# A Minibinder on the Loops and Strands of a Lactococcus Thioesterase

The surface covered by this binder, on a PaaI family thioesterase from Lactococcus, comprised a loop-rich stretch near the N-terminus, neighbouring strands and the end of a helix. It offered both nonpolar side chains and exposed backbone groups to the helical, 87-residue minibinder. Every structure and binding effect described here was computed, not measured.

Target sequence: MTLIEQLDIQNLVLTPTGFTAQMPLGDFHAQPQGFLNGGATLAFAEVAAGMASNFLLDDKHFAVGQAVNGNHLNPTKAAGILFAQGLLLHKGGRTHVWELKFTDAREVLVAQATVTNAIVAKRYE

Starting binder sequence: MSSSERVAYNLKRFVEKLEEAEERAARPGDPDSRAADEYFAAATLLSRMLAALDPEQKDEVTKAHRRYVRGEISSDELVDALAEILQ

At the outset, the binder's helix 2 set Y39 against target T15, P16 and T17, F40 against the target's strands, and A43 and L46 against target V13. From helix 3, H65, R66 and R70 formed hydrogen bonds to the target's backbone, while T62, Y68 and V69 added packing. This design was the first lead, and each candidate was made by mutating the binder that led at the time.

## Candidate 1

Once Y39V/H65V was introduced, the predicted interaction weakened sharply. The candidate could not be placed reliably on the target. Valine probably lacked the reach of binder Y39 across target T15, P16 and T17, and its side chain could not replace the hydrogen bond from binder H65 to the backbone of target L14.

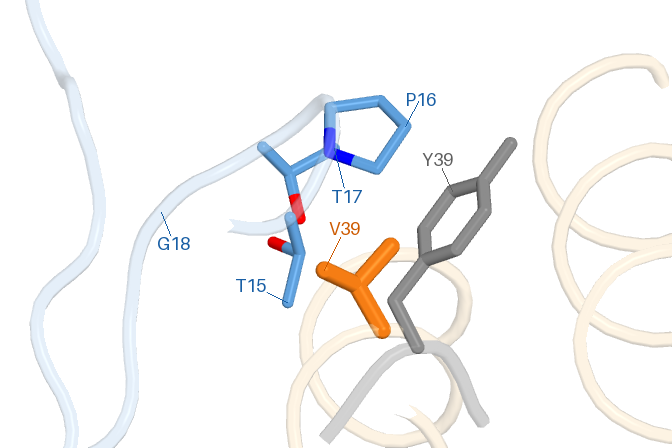
Y39V, overlaid on the earlier pose near target T15, P16, T17 and G18, with the old side chain gray, the new one orange and target residues blue. The close-ups each come from a single predicted structure, whose polar contacts are dashed; the discussion ignores those that don't recur across predictions.

## Candidate 2

The effect of A36V/F40L/R66H/R70S on predicted binding was severely detrimental, and no dependable pose emerged. Binder A36 had only grazed the target, but F40 had covered target F19, T20, Q85 and L87, and both arginines had bonded to the backbone around target L57. Shortening these larger side chains may have undermined both helices' contacts at once.

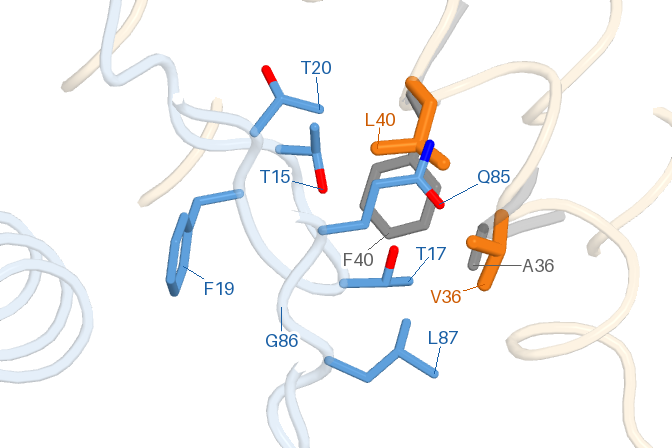
F40L and A36V, overlaid on the earlier pose near target T17, F19, T20, Q85 and L87.

## Candidate 3

A43F/L46V/Y68N/R70Q greatly weakened modelled binding, leaving the placement uncertain. Binder A43 and L46 had shared target V13, so enlarging one and shrinking the other may have spoiled the fit. The candidate also gave up the ring that had met target P16 and the arginine that had reached target L56 and L57.

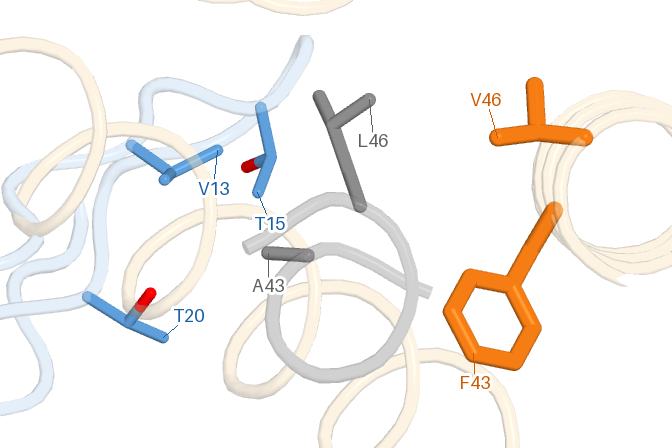
A43F and L46V, overlaid on the earlier pose near target V13, T15 and T20.

## Candidate 4

Carrying Y39L/R70P, the binder was predicted to interact far more weakly than the current lead, and had no well-defined pose. Leucine offered no flat ring to lay against target P16. Proline could not reproduce the bonds from binder R70 to the target's backbone, and may also have distorted helix 3.

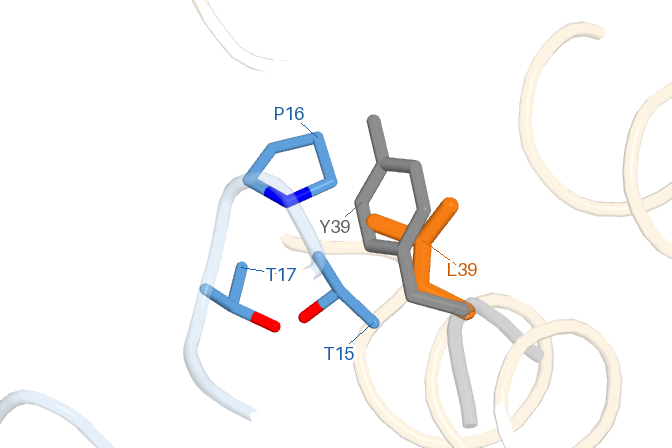
Y39L beside target T15, P16 and T17.

## Candidate 5

With L46F/H65N, the binder was predicted to hold the target more tightly. Binder F46 still rested on target V13, and N65 preserved the hydrogen bond to the backbone of target L14. Binder A43 gained contact with target T20 and V69 with P16, while some packing against target L87, F55 and L56 lapsed.

A broader nonpolar face and a compact amide may have seated the helices better, though their contributions could not be separated. This candidate became the current lead.

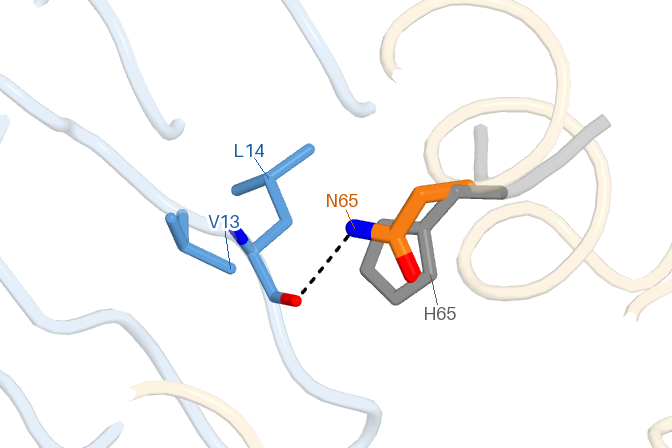
H65N beside target V13 and L14.

## Candidate 6

After F40L/Y68V was introduced, the computed interaction deteriorated greatly, and no trustworthy pose remained. Binder F40 had lain across target F19, T20, Q85 and G86, and Y68 against target P16. Aromatic rings suit flat strand surfaces and proline, and the smaller, branched replacements probably covered them less well.

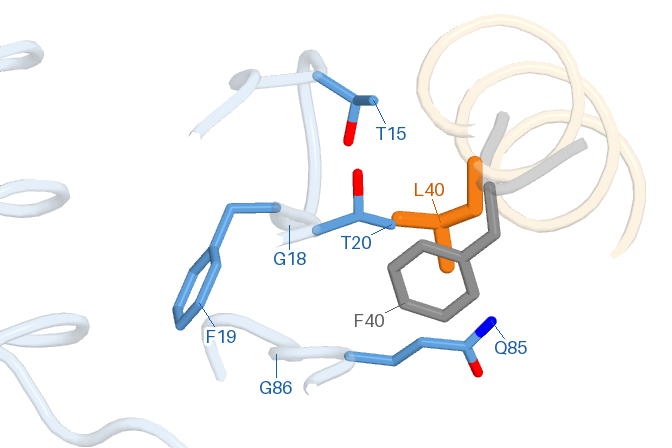
F40L beside target F19, T20, Q85 and G86.

## Candidate 7

Y39N/F40L/F46L/S47K had a strongly unfavorable effect on predicted binding, with no reliable placement. Helix 2 lost the rings that had met the target's loop and strands, and a long, charged lysine replaced binder S47 beside target N11. The return to leucine at position 46 was unlikely to explain everything, since the starting binder had docked with it.

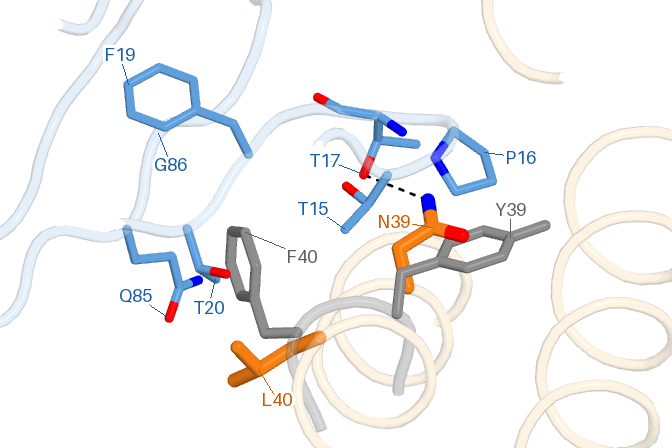
Y39N and F40L beside target T15, P16, T17, F19, T20, Q85 and G86.

## Candidate 8

D32E/V69M weakened predicted binding substantially, and the pose shifted. Binder V69 had fitted against target L14, T15 and P16, whereas M69 left T15 and reached G18, L56 and L88. Binder Y39 lost target T15 and P16, and F40 moved from target F19 toward L87, E99 and K101. Since binder E32 only brushed target L89, the longer methionine was the likelier cause.

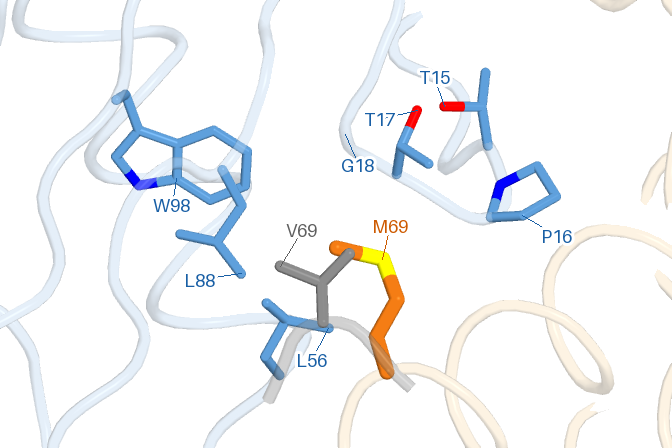
V69M near target T15, P16, G18, L56 and L88, with the old binder overlaid on the new pose.

## Candidate 9

Bearing A43I/R70V, the binder formed a much weaker modelled interaction than the current lead and could not be positioned with confidence. Binder A43 had sat against target V13 and T20, where isoleucine may have been too bulky. Valine at position 70 could not supply the arginine's hydrogen bond to the backbone of target L57.

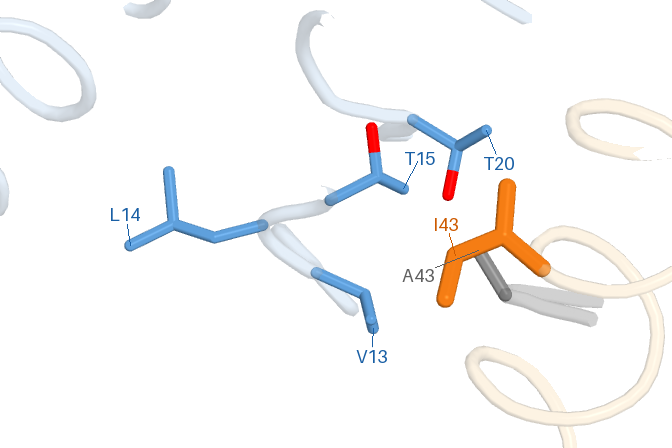
A43I, overlaid on the earlier pose near target V13, L14, T15 and T20.

## Candidate 10

Once F40Y/M49L/A51S/L86I was adopted, the binder was expected to bind more tightly. Binder Y40 kept the ring's contacts with target F19, T20, Q85 and G86 and added a hydrogen bond to the G86 backbone. Binder R70 also regained contact with target L56.

The tyrosine hydroxyl was a plausible source of the gain, as the other mutated positions made no lasting contact with the target, but indirect effects could not be excluded. All four mutations passed into the new lead.

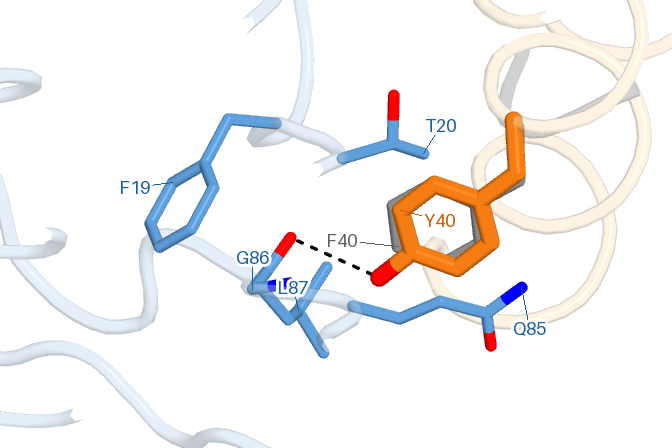
F40Y beside target F19, T20, Q85, G86 and L87.

## Candidate 11

When E22N/A43L/N65Q/R70M was introduced, the predicted interaction fell away steeply and the pose became uncertain. Binder E22 had been marginal, just skimming target P16. More probably, leucine crowded target V13 and T20, the longer glutamine misplaced the amide that had bonded to target L14, or methionine failed to replace the arginine's backbone bonds.

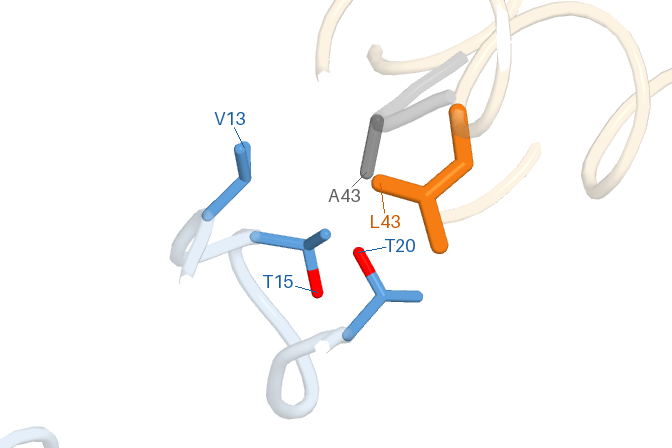
A43L, overlaid on the earlier pose near target V13, T15 and T20.

## Candidate 12

The effect of V69I/R70Y on computed binding was heavily detrimental. The binder slipped into a different pose, with I69 touching target P16, L56 and K91 instead of L14, T15 and F55. Binder Y70 kept a hydrogen bond to the backbone of target L56 but not L57, and Y39 lost target T15 and P16.

New contacts, including binder Y40 with target K101, did not compensate. As with methionine earlier, extra bulk at position 69 may have displaced the binder.

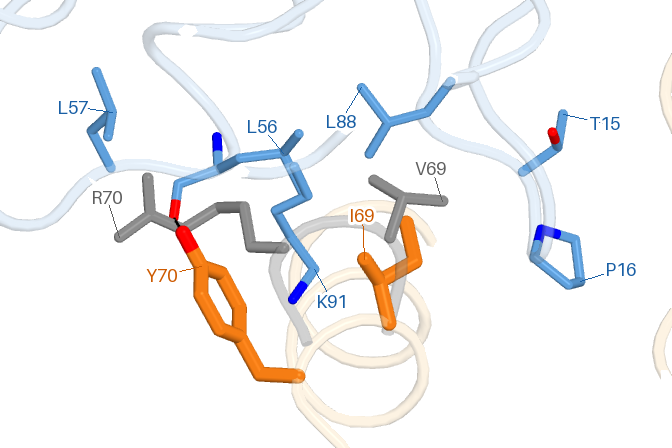
V69I and R70Y near target T15, P16, L56, L57 and K91, with the old binder overlaid on the new pose.

## Candidate 13

A36F/Y39V/R66E/V69L drastically weakened predicted binding, and no credible pose was found. The candidate added bulk at the rim near target T17 and L87, removed the tyrosine over target P16 and again enlarged position 69. Glutamate at 66 was also poorly suited to the backbone carbonyls of target F55 and L57, the likely partners of the arginine.

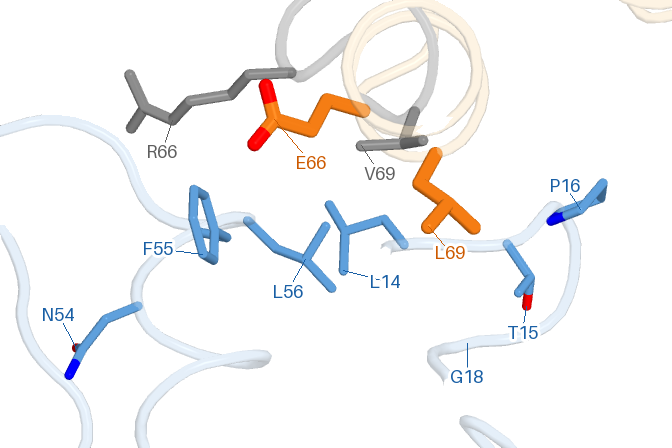
V69L and R66E beside target L14, T15, P16, F55 and L56.

## Candidate 14

Carrying R66K/R70F, the binder formed a predicted interaction weaker than that of the current lead. Binder K66 still leaned on target F55, and F70 on target L56, but the hydrogen bonds from these positions to the backbone of target F55, L56 and L57 were gone. Packing alone apparently did not replace what the guanidinium groups had provided at this helix end.

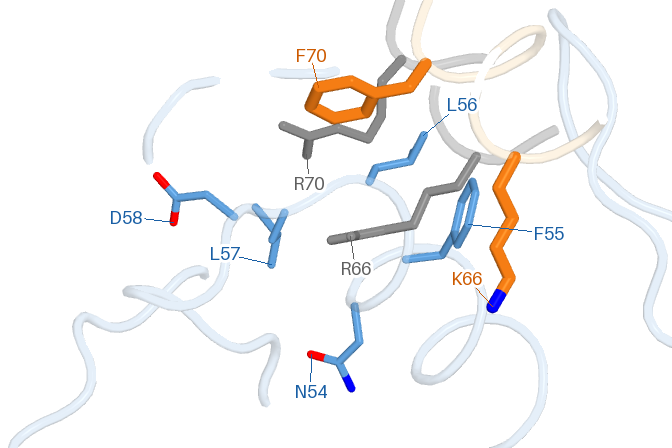
R70F and R66K beside target N54, F55, L56, L57 and D58.

## Candidate 15

With Y40H/S47D, the binder was predicted to bind far more loosely and lacked a dependable pose. Smaller and more polar than either tyrosine or phenylalanine, histidine may have covered the strands around target T20 and G86 poorly. Binder S47 had only glanced off target N11 and V13, but a charge there could also have been costly.

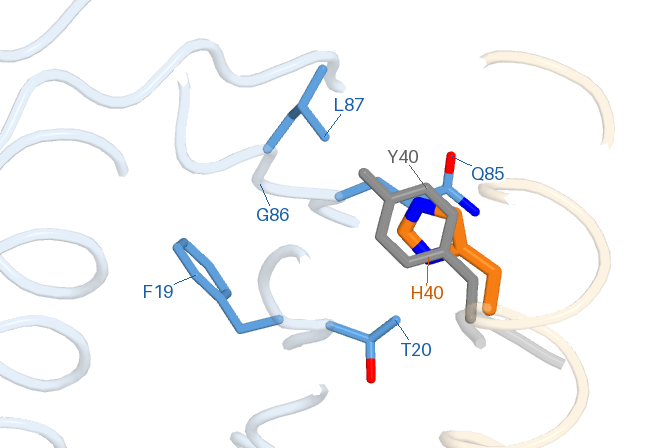
Y40H, overlaid on the earlier pose near target F19, T20, Q85, G86 and L87.

## Candidate 16

Once K58Y/T62Q was introduced, the predicted interaction strengthened. Binder K58 had made no lasting contact, whereas Y58 formed a hydrogen bond to target N11. Binder Q62 exchanged the threonine's contact with target F55 for a bond to the L12 backbone, and L50 came against target N11.

Binder R66 gave up its backbone bonds and gained contact with target L14, R70 bonded to the backbone of target F55, and Y40 left target F19. Extending the polar contacts along the loop seemingly outweighed the losses, and both mutations were kept.

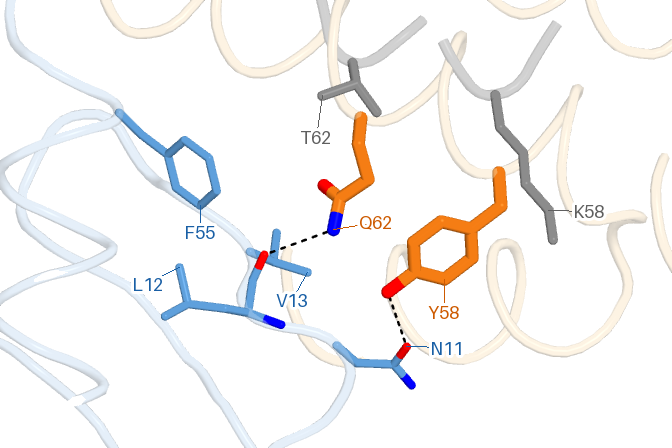
T62Q and K58Y beside target N11, L12, V13 and F55.

## What this target wants from a binder

Candidate 16 was the best design overall. It carried F40Y/L46F/M49L/A51S/K58Y/T62Q/H65N/L86I, had a confidently modelled interface and was predicted to bind far better than the starting design.

Final binder sequence: MSSSERVAYNLKRFVEKLEEAEERAARPGDPDSRAADEYYAAATLFSRLLSALDPEQYDEVQKANRRYVRGEISSDELVDALAEIIQ

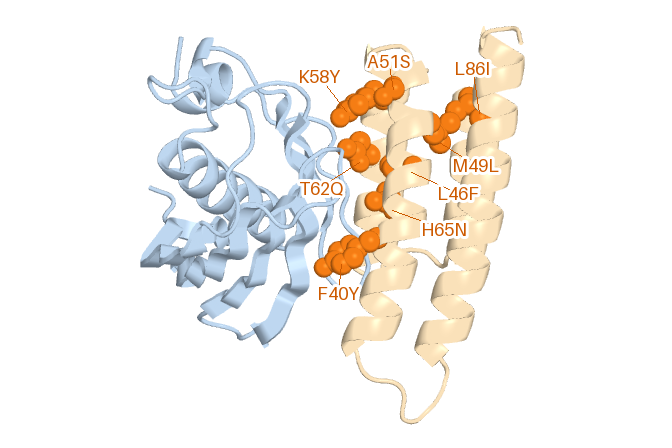
The final complex, with the target pale blue, the binder pale orange and side chains that differ from the start as orange spheres.

The predictions favored aromatic rings on the binder's main contact face: Y39 and Y68 against target P16, F46 on target V13, and Y40 on the strands, where it also bonded to target G86. Among these, they favored a small A43 against target V13 and T20 and a compact V69 against target L14, T15 and P16.

Along helix 3, they favored polar side chains of suitable reach, with Y58, Q62 and N65 bonding to target N11 and the backbone of L12 and L14. Arginine was preferred at 66 and 70, beside target F55 and L56, where it could offer both packing and hydrogen bonds.

Because mutations always came in groups, these preferences remained inferences. The changes to avoid, on the evidence of the predictions, were shrinking the rings at binder positions 39, 40 and 68, enlarging 43 or 69, placing a charge at 47, and replacing the arginines at 66 and 70.